Mutating a minibinder against adenylate kinase

The target is adenylate kinase from Bacillales.

Target sequence: MLYVIGGASRGGKTTAAKRLATEAEISYFSLDYLMMGIANGIPELGVYPTEGDLKTALRMWPIVDPLMTAMVENGIDYTIEGVQLVPRFVAEFERKHAGMVRSCFLGVAELDVEESAETMKRYSAQTENDGLAELDGSELIVELKRIKTDSIRIKEECAAYRLAYYESSADFHKAIDSAIAYLLRKS

Starting binder sequence: GLKITVYINGDKIAVESEDDGLEVNADDATVEIEVEEEVDDDDVNLIVTVIIKQGDDEETFEFTIPEDDPRGVFYIEDEENGDQFLFVFDEIDQ

Backbone model:
């Protein structure tokens, strides 16, 4: 089974992937490493991590699709996670590989940006993404607005393409628990 | 009809049910949305033109969606100001 965990940054993707690894012995790969490999190794492909997650995801999909296809054909349990997964493309990929793929998306479409900025500074050592904790106050607000917007886009696309979406802005652990239960469902 | 939801920087600015267009104002930005039908043989498409005005700057974007299933999620990021525009197009509920 290929498990696909998409969503916005800080939505809980890496936490969910790590729990699949530790609790169900399902290894995972982060698309962040592939993104950096393409951006630095083949810059003419136009993958620029600073230009936003959707643009990057669109440009990476011709590479990610055959990568995920190879994982499906390998026939072992594996997880791929990243911000670089577009719901429409994942829905099509699931249909093409019926019974061999399970996907969900995690996001923070209902994030209170200013409240989260204050909370995040207080609890930065306990979060999955310490990179945001190093931003100054105004840079943090801008980045959280970007994360919120990406989450809204992903939520709306998941609704349109009938994919599972879990909102982690209010109860992070409940969202992760629900995502894990969905991915590991017996049917 | 066409339901149009506009988000700017994560804030829902407008939800309108329009057949031909709308205008949305938020702080220093004006967003104009025009919708026109285009018939090509047996296919009817909605041509959506989005004009974003910020100060003296103006950018125009064009999207095409099928008239018989008018669903779309379009994202535009203004690289100069860093503003994020999200447009959600859907059918008016049954």
């Amino acid at each position: 089974m290929l498990y696909v965990i998409g969503g916005a940054s800080r939505g809980g993707k890496t936490t969910a992937a790590k729990r699949l690894a530790t609790e169900a012995e399902i290894s995972y790969f982060s698309l962040d490493y592939l993104m950096m490999g393409i951006a630095n190794g083949i810059p003419e492909l136009g993958v620029y991590p600073t230009e936003g997650d959707l643009k990057t995801a669109l440009r990476m999909w011709p590479i990610v699709d055959p990568l995920m296809t190879a994982m499906v054909e390998n026939g072992i349990d594996y997880t791929i996670e990243g911000v670089q997964l577009v719901p429409r493309f994942v829905a099509e990929f699931e249909r093409k590989h019926a019974g061999m793929v399970r996907s969900c998306f995690l996001g923070v479409a209902e994030l209170d940006v200013e409240e989260s900025a204050e909370t995040m500074k207080r609890y930065s050592a306990q979060t999955e993404n310490d990179g945001l904790a190093e931003l100054d106050g105004s840079e943090l607000i801008v980045e959280l607005k970007r994360i919120k917007t990406d989450s809204i886009r992903i939520k709306e696309e998941c609704a349109a393409y009938r994919l599972a979406y879990y909102e982690s802005s209010a109860d992070f652990h409940k969202a992760i628990d629900s995502a894990i239960a969905y991915l590991l469902r017996k049917s | 009809g066409l339901k149009i939801t506009v988000y700017i920087n994560g804030d829902k600015i407008a939800v309108e049910s329009e057949d031909d267009g709308l205008e949305v104002n938020a702080d220093d930005a004006t967003v104009e949305i025009e919708v026109e039908e285009e018939v090509d043989d047996d296919d009817v498409n909605l041509i959506v033109t989005v004009i974003i005005k910020q100060g003296d700057d103006e950018e125009t974007f064009e999207f095409t969606i099928p008239e018989d299933d008018p669903r779309g999620v379009f994202y535009i990021e203004d690289e100069e100001n860093g503003d994020q525009f999200l447009f959600v197009f859907d059918e008016i509920d049954q």

Every structure and every effect on binding described here is a computed prediction, not a measurement.

The first candidate is R71->Q + V73->P + E77->M + E79->A. In the starting binder, the first parent, R71 grazes target A160, V73 rests on target R153, E156 and E157, and E77 and E79 form salt bridges with target R146 and K55. With these mutations, predicted binding falls sharply. No reliable pose emerges, plausibly because both bridging charges are gone and proline disrupts a contacting strand.

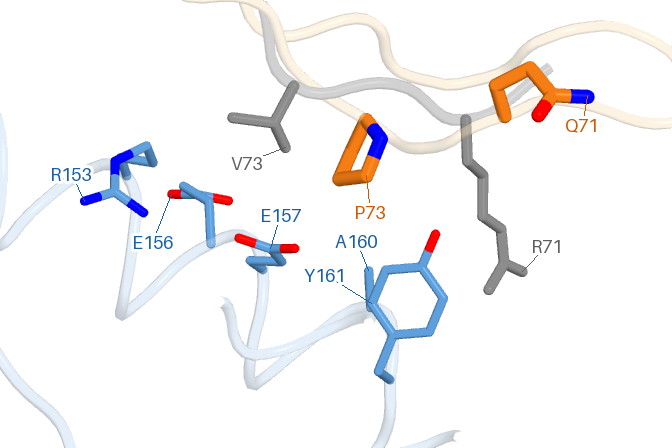
V73->P and R71->Q near target R153, E156, E157 and A160, with old side chains gray, new ones orange and target residues blue. Throughout, dashed lines are the polar contacts of just the one model drawn; only those that persist from model to model count as bonds in the text.

In I8->K + N9->D + Q84->D, I8 has no stable target contact, N9 brushes target K145 and T149, and Q84 lies against target R146 and T149, hydrogen bonding to the latter. The combination is a large predicted loss, with no dependable pose. Aspartate may be too short to replace the glutamine, despite the positive charges nearby.

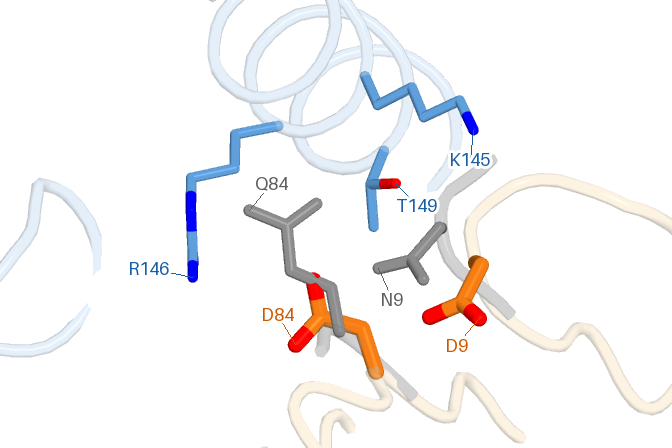
Q84->D and N9->D beside target K145, R146 and T149.

Next comes I13->V + Y75->L + E77->V + Q84->L. I13 makes no lasting contact, Y75 covers target L54 and T149, and E77 and Q84 supply the salt bridge and hydrogen bond just described. Binding is predicted to be weaker than the parent's. L84 still meets target R146 and T149, but L75 only skims target T149 and D150, and V13 and V77 hold no contact. Losing a ring and two polar interactions probably explains the decline.

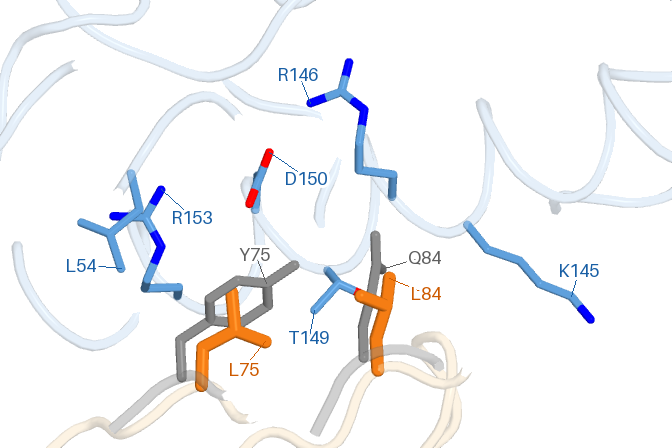
Q84->L and Y75->L among target L54, R146, T149 and D150.

Y7->V + V73->Y + E77->Q + L86->R alters four contacting strand residues: Y7 lies on target I152, V73 on target R153, E156 and E157, and L86 on target I152 and R153, while E77 pairs with target R146. If these mutations are applied, binding is expected to drop steeply. The complex cannot be placed with confidence, perhaps because arginine brings positive charge toward target R153 while valine covers less of I152.

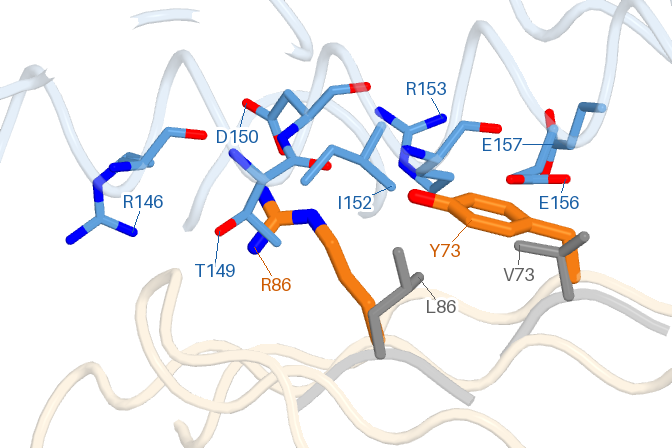
V73->Y and L86->R overlaid on the parent's pose, near target I152, R153, E156 and E157.

N9->A + G10->P changes a loop in which N9 lightly touches target K145 and T149 and the G10 backbone hydrogen bonds to T149. This is a major loss for modelled binding and leaves no trustworthy pose. Proline lacks an amide hydrogen and restricts the backbone, either of which could upset the loop.

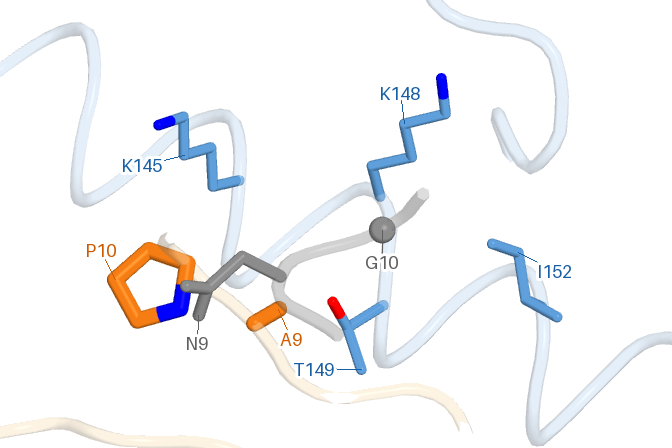
G10->P and N9->A overlaid on the parent's pose, near target K145, K148 and T149.

In I51->T + V73->I + Y75->H, I51 has no steady contact, V73 sits on target R153, E156 and E157, and Y75 on target L54 and T149. Predicted binding improves, and this candidate becomes the parent. I73 packs against target E156 and E157, H75 against target T149, and T51 against nothing on the target. Binder Y7 gains a hydrogen bond to target E156, and binder N9 and Q84 settle onto target K145, while G10 and Q84 lose their hydrogen bonds to target T149. The sheet may seat better on the helix, though no single mutation can be credited.

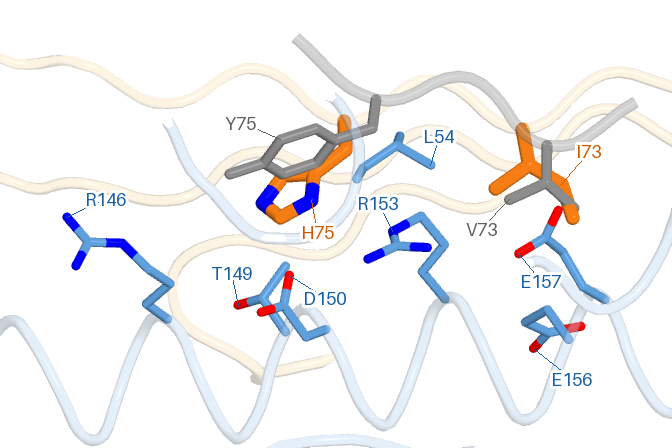
V73->I and Y75->H with target L54, T149, R153, E156 and E157.

D11->N + E77->M + D83->I replaces three acidic residues that, in this parent, only graze target K148, R146 and K145, respectively. With all three replaced, predicted binding goes far down and no convincing pose remains. Even without close contact, their negative charge may help attract this basic stretch of helix.

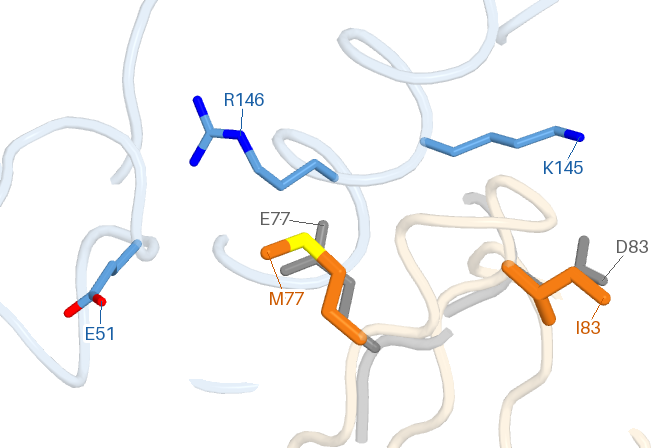
E77->M and D83->I near target E51, K145 and R146.

In Y7->F + I73->M + H75->E + L86->V, Y7 touches target I152 and hydrogen bonds to target E156, I73 meets target E156 and E157, H75 meets target T149, and L86 spans target I152 and R153. The set is a heavy loss for predicted binding. The pose is uncertain, but likely costs include the missing tyrosine hydroxyl, valine's shorter reach and a new acid near target D150.

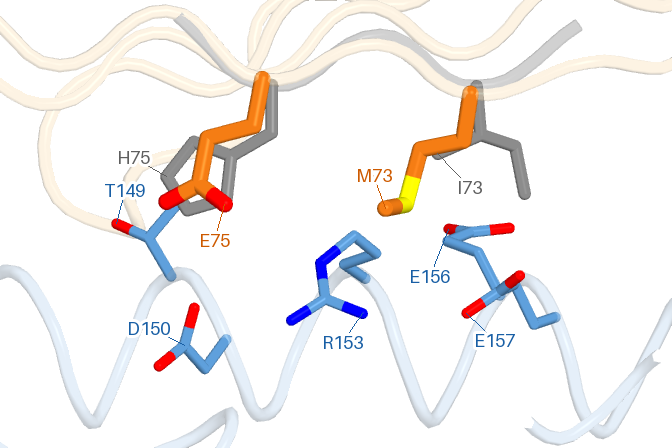
I73->M and H75->E overlaid on the parent's pose, near target T149, D150, E156 and E157.

G10->N + E77->N + L86->G combines two light contacts, G10 with target K148, T149 and I152 and E77 with target R146, and the firmer one of L86 with target I152 and R153. Modelled binding is much weaker than the parent's, and no pose is credible. Glycine probably leaves a gap over target I152 and may also loosen the strand.

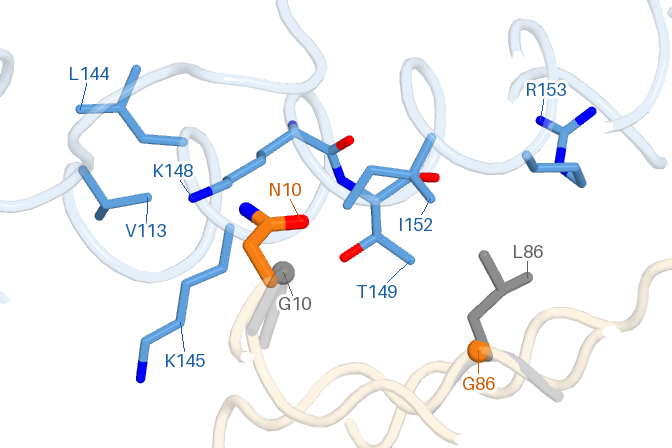
G10->N and L86->G overlaid on the parent's pose, near target K148, T149, I152 and R153.

I73->V + Q84->N shortens two side chains by one carbon each: I73, which lies on target E156 and E157, and Q84, which lies on target K145, R146 and T149. If both are shortened, binding is predicted to fall markedly. V73 now contacts target R153 and E157, and N84 no longer packs against target K145. Binder G10 regains its backbone hydrogen bond to target T149, but binder E77 comes close to the like-charged target D150. Reduced reach and this repulsion may outweigh the recovered bond.

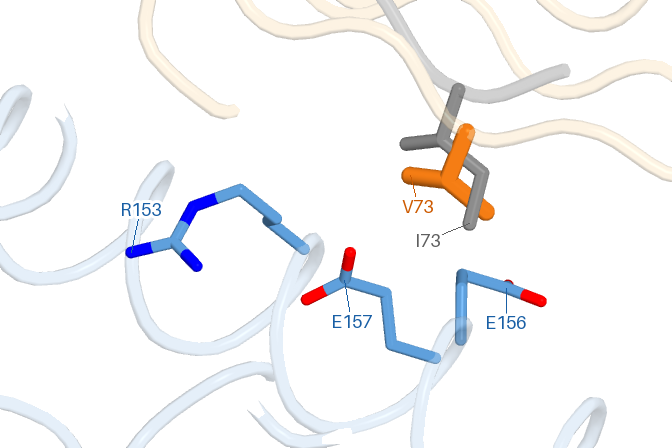
I73->V beside target R153, E156 and E157.

N9->W + R71->V changes two loop residues, N9 resting on target K145 and R71 just reaching target A160. The pair is a severe loss for computed binding. With no reliable pose the cause is unclear, though tryptophan may be too bulky for this loop.

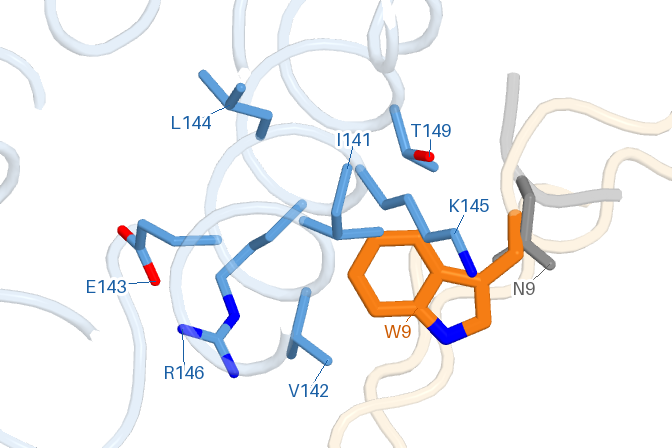
N9->W overlaid on the parent's pose, near target V142, K145, R146 and T149.

Y7->K + G10->D + L86->K alters three residues around target I152. Y7 also hydrogen bonds to target E156, G10 skims target K148 and T149, and L86 leans on target R153. Predicted binding is greatly weakened, without a dependable pose. Surrounding a hydrophobic isoleucine with charges is probably costly, and K86 may also repel target R153.

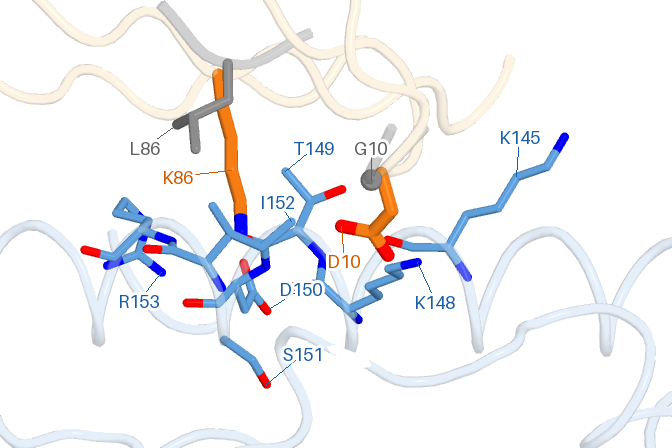
L86->K and G10->D overlaid on the parent's pose, near target K148, T149, I152 and R153.

In G10->A + I92->P, G10 is in faint contact with target K148, T149 and I152, while I92 is a loop residue with no stable contact. With these mutations, predicted binding goes up, and both are carried forward. A10 packs against target K148 and forms a backbone hydrogen bond to target T149, whereas P92 makes no steady contact. Binder H75 adds packing and a hydrogen bond with target R153, although Y7 loses its bond to target E156 and Q84 leaves target K145. A methyl group may fill a small gap without crowding the loop, but a contribution from the proline cannot be excluded.

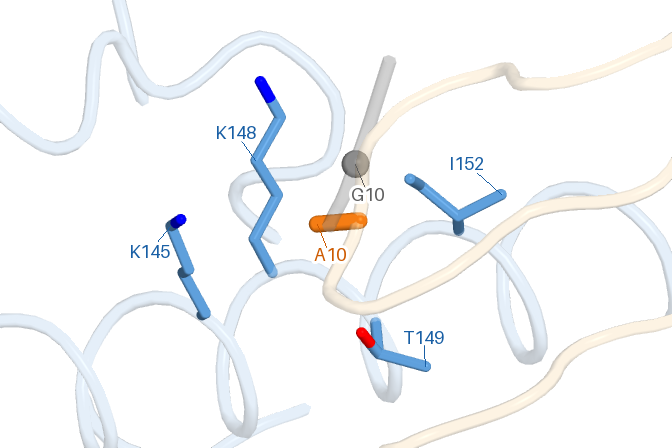
G10->A with target K145, K148, T149 and I152.

I8->L + E16->K + E79->D + D90->N involves four residues with no steady target contact in the parent. It is a gain for predicted binding and becomes the new parent. The only new contact is a slight one between N90 and target E156. Removing an acid near that glutamate may ease repulsion, but the contacts do not really explain the gain.

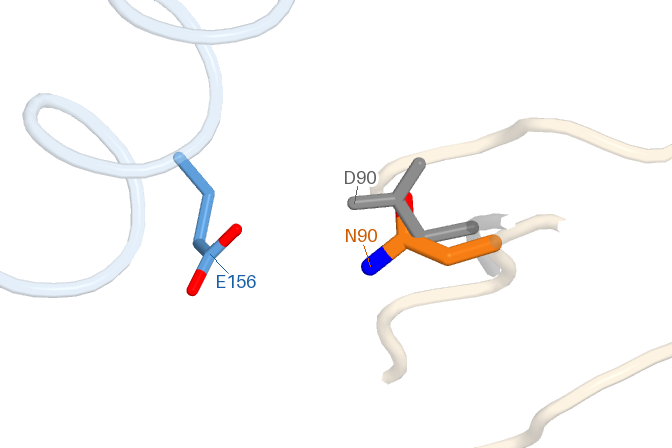
D90->N near target E156.

In E77->D + L86->N, E77 brushes target G52 and R146, and L86 covers target I152 and R153. Relative to the parent, expected binding is far weaker, and the pose is unresolved. The acid is retained, though shorter, so a plausible cause is polar asparagine's poor match to target I152.

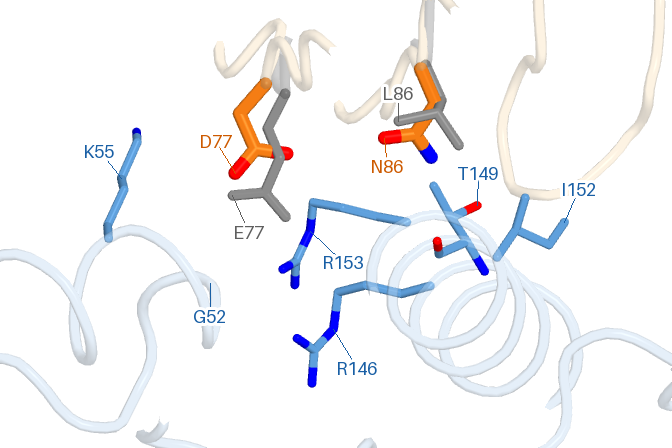
L86->N and E77->D overlaid on the parent's pose, near target G52, R146, I152 and R153.

A10->R + Q84->E + L86->F replaces A10, which contacts target K148 and T149, Q84, which rests on target R146 and T149, and L86, which rests on target I152 and R153. If these are applied, predicted binding drops substantially. No pose is convincing; arginine may crowd and repel target K148, and phenylalanine may not fit the space leucine fills.

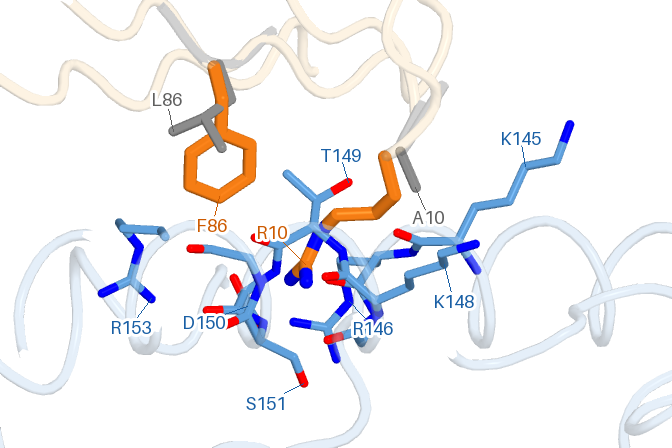
L86->F and A10->R overlaid on the parent's pose, near target K148, T149, I152 and R153.

The best design overall combines I8->L + G10->A + E16->K + I51->T + V73->I + Y75->H + E79->D + D90->N + I92->P. It is predicted to bind far better than the starting design, through a confidently modelled interface.

Final binder sequence: GLKITVYLNADKIAVKSEDDGLEVNADDATVEIEVEEEVDDDDVNLIVTVTIKQGDDEETFEFTIPEDDPRGIFHIEDDENGDQFLFVFNEPDQ

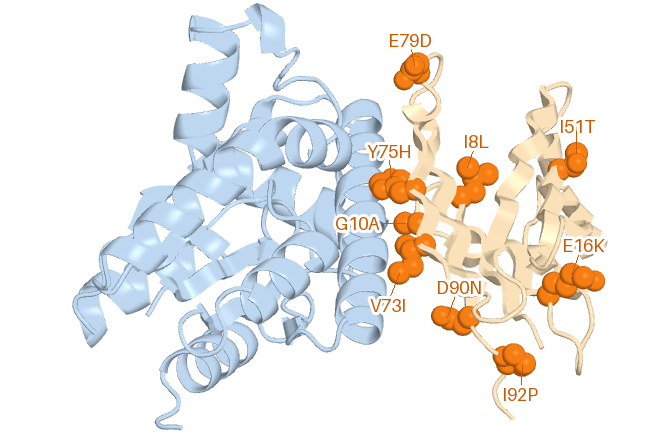
The final complex, with the target pale blue, the binder pale orange and side chains that differ from the start as orange spheres.

The predictions favor a binder whose sheet and adjoining loop lie along the target helix from K145 to E157. At the centre, they favor aromatic Y7 and aliphatic L86 over target I152, with hydrophobic I73 and V88 against target E156, and I73 also reaching E157. Binder H75 offers a compact polar ring that packs on target T149 and hydrogen bonds to R153, and Q84 a long neutral side chain against target R146 and T149. The loop is best served by modest side chains, with N9 on target K145 and A10 on K148, its backbone bonding to T149.

The predictions also favor keeping glutamate at binder position 77, near the target's basic residues. They disfavor proline at 10 or 73, bulk or charge at 9 and 10, and replacing Y7, Q84 or L86; every candidate that changes L86 fares far worse. Because mutations always come in groups here, these preferences are inferences, and none is established for one position alone.